# Substitutions in a minibinder against a Gemmiger helix-turn-helix regulator

An arginine near the end of a target helix stands out at this site, meeting two acidic side chains and an aromatic ring from the starting binder. The target is a helix-turn-helix transcriptional regulator from Gemmiger, possibly one domain of it, and the binder is a helical protein of 81 residues.

Target sequence: MKINTAKIELMAAKQGMTETMLAAAMKMTPQNYYTIRRRGSCKAVTVVRIARALNCEPEEIIIPES

Starting binder: MTIDEIVDAFLALSEAEKERQLRATFEEILDALSEEDKRILKARTSGEPAPESPNVERIFELMDEAGDDEPTDAFFRRLLQ

Backbone model:
């Protein structure tokens, strides 16, 4: 699923979270998160993990394909 | 096996097999990486400047295909030990 990495980073920053803190909230290494950000996509289960860490809905951070 | 061979073998797998084999593939990669390539990979994934490495680029290709699960975290935790 394509993700809006700029919006994710902005939402994290608004909550005072660094990239490392966001990764920790997902129980993910910062290095694994870096590969996701570099790719601009991830699995659906990973979208849910990001959304939970940001306290938002998954629909807020995905890029619709249609 | 070389990094190229390990990555090529992984990318040729079905989606179901990729999921089943990802952890073992990362273990093979960790065993095959030189100390220099380990340093480059660590630097690249922490946002630091690092020289280009063909092996590291192949690892990114593998991770782009299948690497955002718990096995990827385990790989990085072992790499950083």
């Amino acid at each position: 699923m394509k993700i809006n990495t700029a919006k994710i980073e902005l939402m994290a920053a608004k909550q005072g979270m660094t990239e490392t803190m966001l990764a920790a909230a997902m129980k993910m290494t910062p290095q694994n998160y870096y590969t996701i950000r570099r790719r601009g996509s991830c699995k659906a289960v990973t979208v849910v993990r990001i959304a939970r860490a940001l306290n938002c809905e998954p629909e807020e951070i995905i890029i619709p394909e249609s | 096996m070389t990094i190229d061979e390990i990555v090529d073998a992984f990318l040729a797998l079905s989606e179901a097999e990729k999921e089943r084999q990802l952890r073992a593939t990362f273990e093979e990669i960790l065993d095959a990486l030189s100390e220099e390539d380990k340093r480059i990979l660590k630097a690249r994934t922490s946002g630091e400047p690092a020289p280009e490495s063909p092996n590291v680029e192949r690892i990114f290709e593998l991770m782009d295909e299948a690497g955002d699960d718990e096995p990827t975290d385990a790989f990085f935790r072992r790499l950083l030990q």

All structures and effects here are computed predictions, plausible but untested by experiment. Each mutant is made from the baseline, the best design so far, and compared with it. Residues belong to the binder unless identified as the target's.

1. E57→R + F76→L sharply decreases predicted affinity. In the baseline, E57 on helix 4 forms a salt bridge with target R38, while F76 on helix 5 lies against target T29, Q31, N32 and T35. The mutant has no reliable binding arrangement. Charge reversal, loss of the ring or both could be responsible.

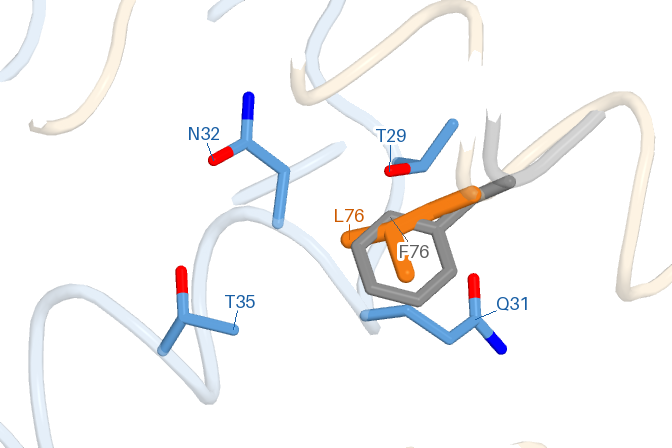
F76→L overlaid on the earlier pose near target T29, Q31, N32 and T35, with the old side chain gray, the new one orange and target residues blue. Throughout, dashed lines are the polar contacts of just the one model drawn; only those that persist from model to model count as bonds in the text.

2. D64→E is predicted to bind more weakly. This helix 4 position keeps its salt bridge to target R38 but stops touching target R39. Since the charge is unchanged, the shorter aspartate probably fits the arginine pair better.

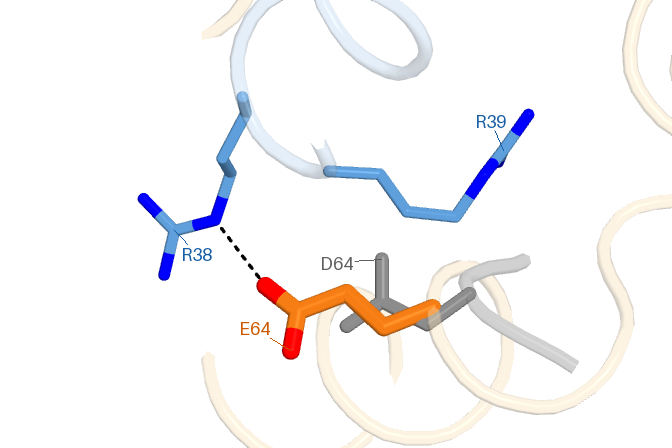
D64→E beside target R38 and R39.

3. With D64→V, computed binding goes down steeply. Valine cannot form a salt bridge with target R38, and the binder's placement becomes uncertain. A branched, nonpolar side chain seems a poor partner for two arginines.

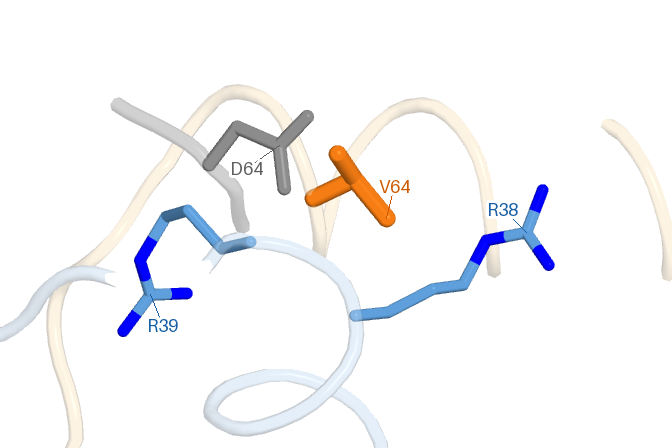
D64→V with target R38 and R39.

4. G67→E is predicted to boost binding. The glycine, in the loop between helices 4 and 5, only grazes target N32 and R39. Glutamate rests against target R39, S41 and C42, forming a salt bridge with the first and hydrogen bonds with the second and the backbone of the third. Its carboxylate appears to suit this cluster of hydrogen bond donors, and the mutant becomes the baseline.

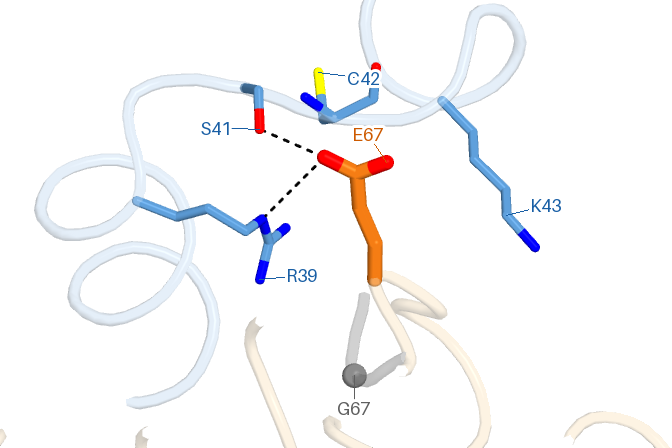
G67→E near target R39, S41, C42 and K43, with the old binder overlaid on the new pose.

5. R44→L is computed to be strongly unfavorable. In the starting design, R44 on helix 3 sits near the like charge of target R38, so removing its charge might seem helpful. Yet the leucine mutant has no dependable fit to the target. The position may need a polar side chain, though the contacts leave the cause open.

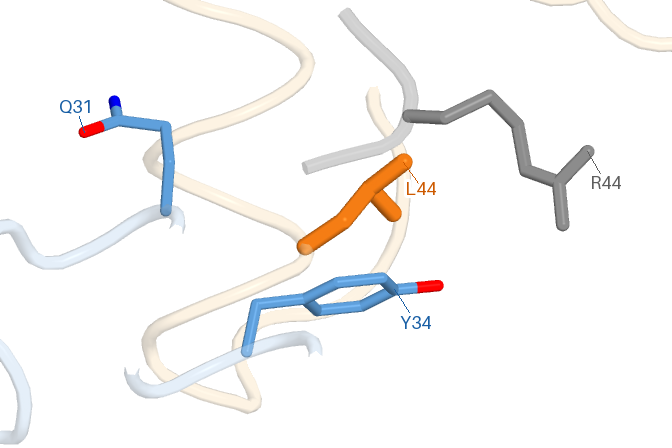
R44→L overlaid on the earlier pose, with target Q31 and Y34.

6. S46→H greatly decreases predicted affinity. At this helix 3 position, serine and histidine both make only glancing contact with target Q31, so the contacts do not explain the loss.

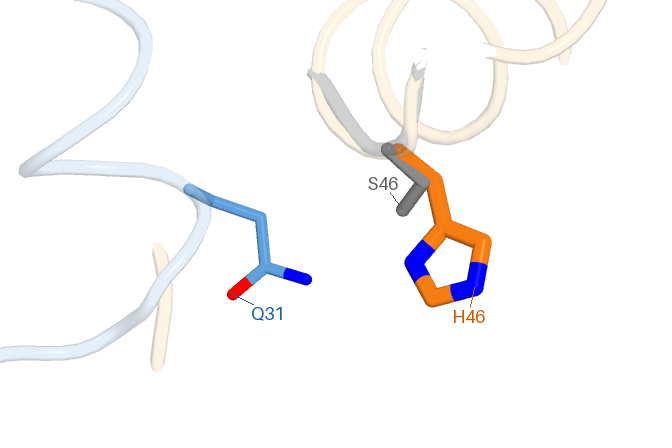
S46→H next to target Q31.

7. E67→T is predicted to bind far more weakly. The glutamate's network with target R39, S41 and C42 gives way to a poorly defined complex. Threonine lacks the charge and is probably too short to reach the same partners.

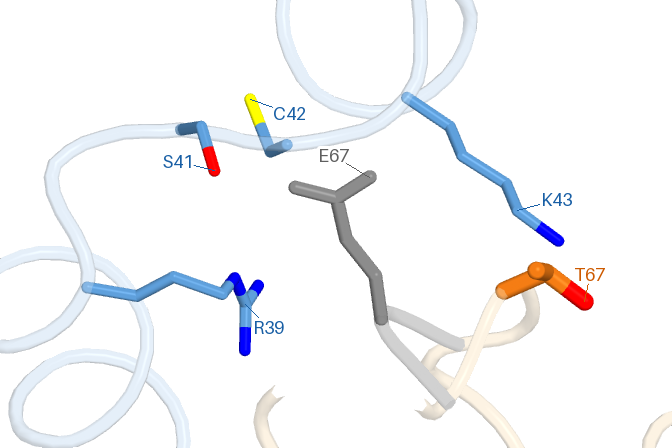
E67→T superimposed on the earlier pose, with target R39, S41, C42 and K43.

8. With F76→Y, predicted affinity increases. The ring still lies against target Q31, N32 and T35, now touches target T29 too, and gains a hydrogen bond to target T35. Tyrosine's hydroxyl plausibly suits this polar surface. Elsewhere, M63 meets target T35 and R77 hydrogen bonds to the backbone of target K27, while T72 leaves target N32. Y76 joins E67 in the baseline.

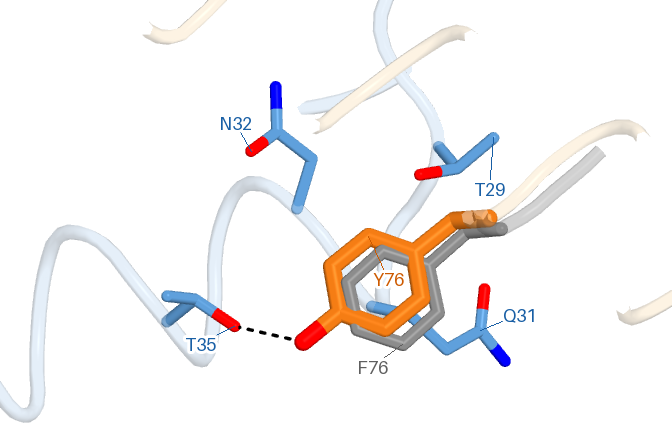
F76→Y among target T29, Q31, N32 and T35.

9. L80→F is predicted to diminish binding substantially. Either side chain touches target Q31 from the end of helix 5. D73 gains contact with target T29, but R77 loses its hydrogen bond to the backbone of target K27. The bulkier ring may shift the helix, although these small changes hardly account for so large a loss.

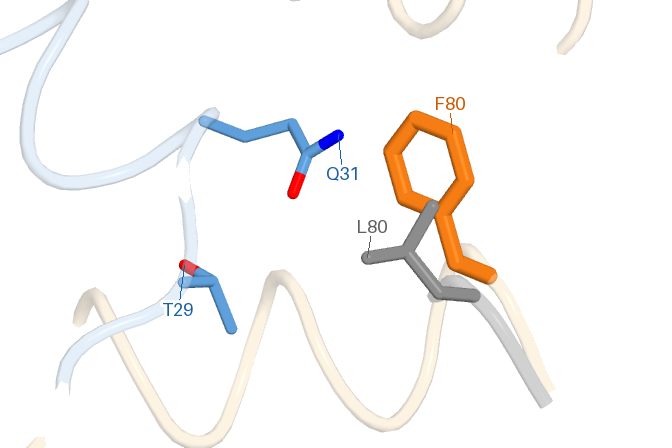
L80→F beside target T29 and Q31.

10. For E19→D + F60→Y, computed binding goes down sharply. In the baseline, E19 on helix 2 only brushes target K43, and F60 on helix 4 leans on target R38. The mutant cannot be placed with confidence. F60 has the more direct role, but the two effects cannot be separated.

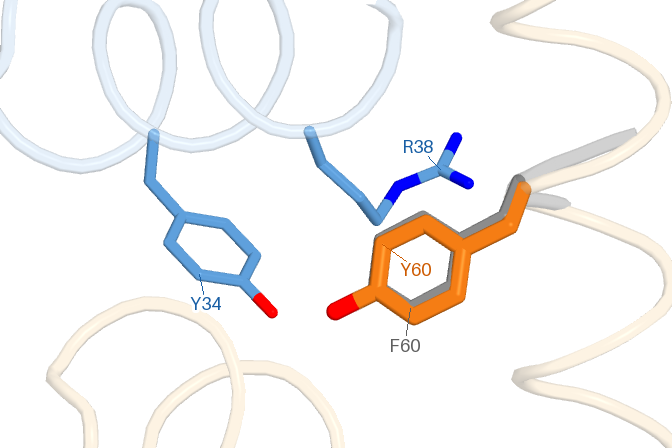
F60→Y overlaid on the earlier pose, with target Y34 and R38.

11. D69→F is computed to be highly unfavorable. In the current baseline, D69 on helix 5 forms a salt bridge with target R39, touches target I36, and hydrogen bonds to target T46 and, through a backbone group, target N32. No convincing complex emerges with phenylalanine, which probably crowds this spot as well as removing the carboxylate.

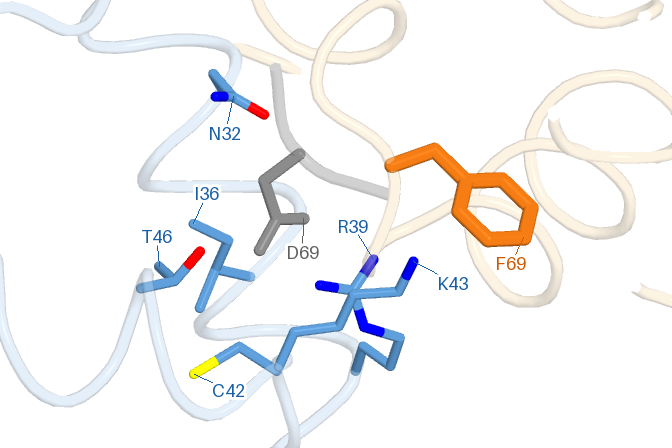
D69→F superimposed on the earlier pose, amid target N32, I36, R39, C42, K43 and T46.

12. D73→N is predicted to bind much more weakly. D73 on helix 5 nestles against target M28 and N32 and hydrogen bonds to both the side chain and backbone of target T29. Asparagine is nearly the same size, yet the binding mode becomes uncertain. It exchanges an acceptor oxygen for a donor group and removes the charge, suggesting that this site needs a full carboxylate.

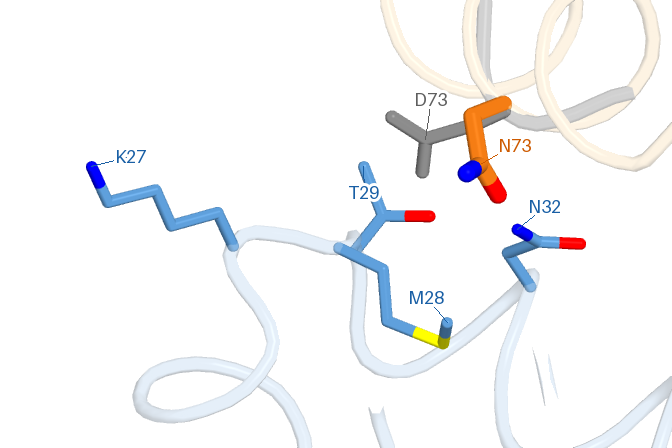
D73→N overlaid on the earlier pose, with target K27, M28, T29 and N32.

13. M63→Q brings a large decrease in predicted affinity. Methionine reaches from helix 4 to target T35, whereas the glutamine mutant has no well-defined position on the target. A polar amide may be costly to bury where a flexible, nonpolar side chain fits.

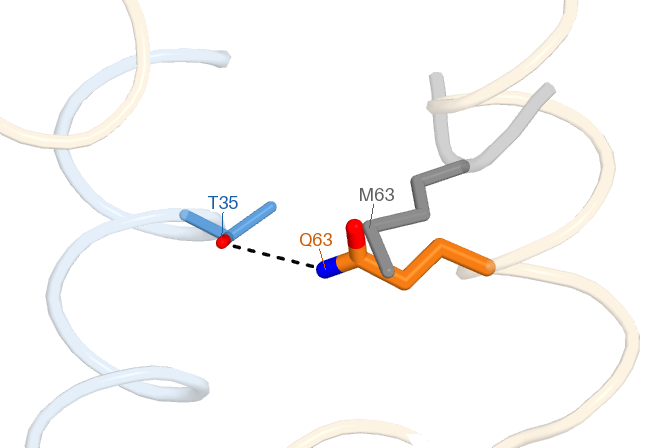
M63→Q beside target T35.

14. Y76→N + L80→F is predicted to diminish binding severely. The pair removes the ring that covers target T29, Q31, N32 and T35 and enlarges the side chain facing target Q31, leaving no trustworthy arrangement. Because L80→F is already strongly unfavorable alone, the cost of Y76→N is unknown.

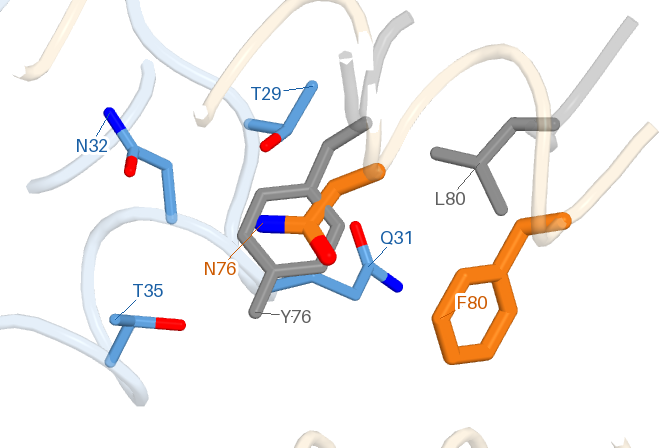
Y76→N + L80→F with target T29, Q31, N32 and T35.

15. D64→E, now on the baseline carrying E67 and Y76, sends computed binding far down. Again the salt bridge to target R38 survives and contact with target R39 disappears. E67 also loses its packing against target S41 and its hydrogen bond to the backbone of target C42. T72 regains target N32, but R44 approaches the like charge of target R38. The extra methylene may therefore disturb the neighboring loop as well as its own site.

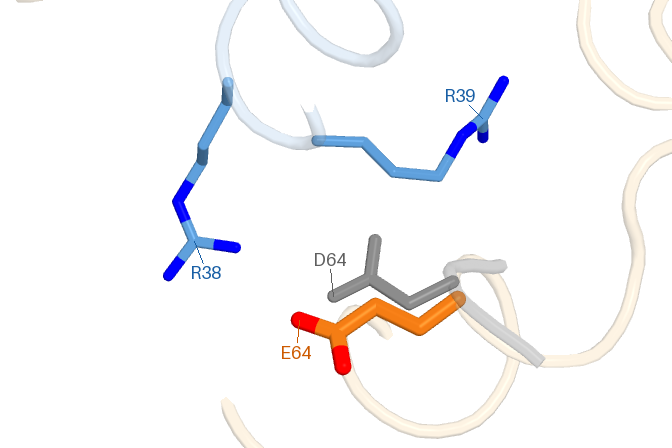
D64→E near target R38 and R39.

16. A43→R + P71→V is computed to be favorable. Neither position, on helices 3 and 5 respectively, touches the target steadily before or after. Y76 loses packing against target T35 while keeping its hydrogen bond, and R77 loses its bond to the backbone of target K27, so the contacts do not explain the gain. An effect on the binder's own fold is possible, but neither substitution can be credited alone. Both enter the baseline.

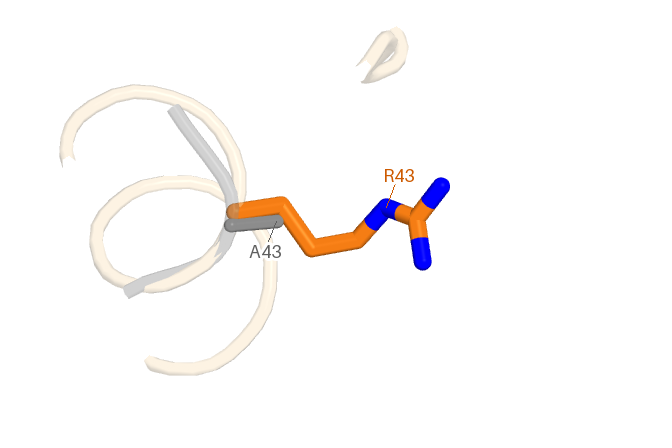
A43→R, with no target residue close enough to be drawn.

17. With E67→K + L80→Q, predicted affinity decreases markedly. The glutamate's bonds to target R39, S41 and C42 are replaced by a backbone hydrogen bond to target K43, and Q80 scarcely reaches target Q31. D64 also loses contact with target R39. A new backbone hydrogen bond between M63 and target R39 and a salt bridge between E70 and target R49 apparently fail to compensate. Lysine beside a basic patch is a plausible cause, though Q80 may contribute.

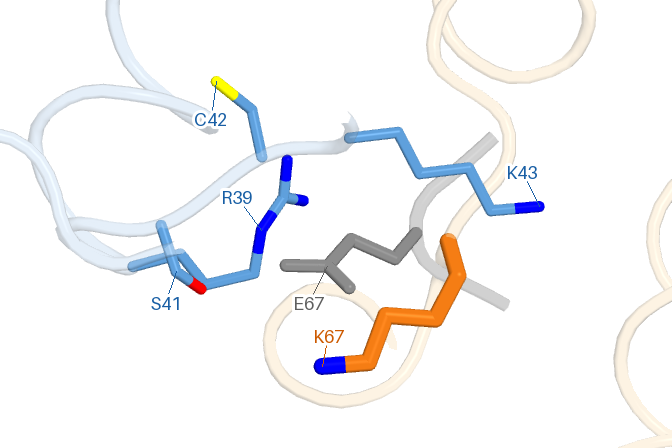
E67→K beside target R39, S41, C42 and K43.

18. R44→E + T45→N leaves predicted affinity about the same. In the baseline, R44 makes a backbone hydrogen bond with target Y34, and T45 rests against target Q31 and Y34. Neither replacement keeps a steady contact. Instead, K42 makes a backbone hydrogen bond with target Q31 and R43 settles against target Y34, suggesting that neighbors on helix 3 can compensate. The baseline is unchanged.

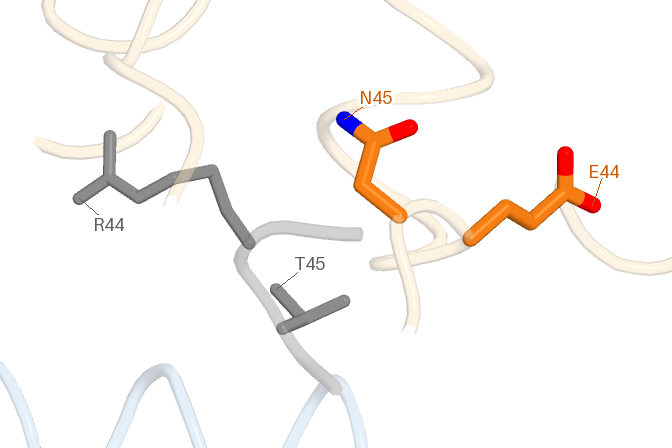
R44→E + T45→N, with the old binder overlaid on the new pose and no target residue close enough to be drawn.

The best design overall carries A43→R + G67→E + P71→V + F76→Y. It is predicted to bind much more tightly than the starting binder, with a confidently modelled interface.

Final binder: MTIDEIVDAFLALSEAEKERQLRATFEEILDALSEEDKRILKRRTSGEPAPESPNVERIFELMDEAEDDEVTDAFYRRLLQ

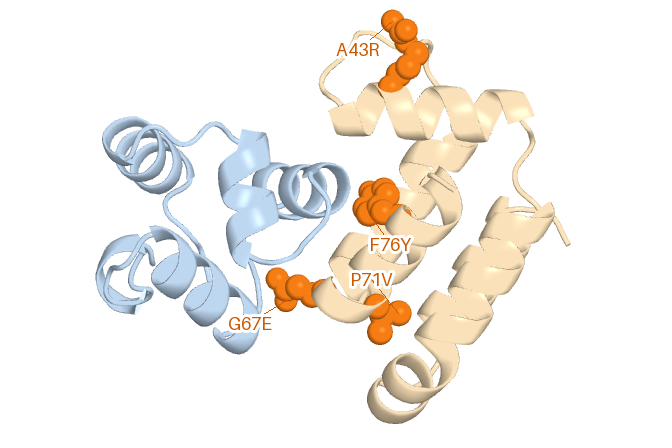
The final complex, with the target pale blue, the binder pale orange and side chains that differ from the start as orange spheres.

The predictions favor a binder that meets target R38 and R39 with carboxylates of suitable reach: a short aspartate at 64, a glutamate at 67 that also bonds to target S41 and C42, and an aspartate at 69 that also engages target T46. Another aspartate, at 73, holds target T29. Around these, they favor tyrosine at 76 for its ring and its hydrogen bond to target T35, methionine at 63 against the same threonine, and leucine at 80 against target Q31. F60 stays against target R38, although it is never varied alone, and R43 and V71 are supported only as a pair.

The changes to avoid, according to these predictions, are neutralizing the interface carboxylates at 64, 67, 69 and 73, lengthening D64, making M63 polar and enlarging L80 to phenylalanine. Helix 3 accepts the polar pair E44 and N45 without predicted gain, but leucine at 44 and histidine at 46 are both strongly disfavored.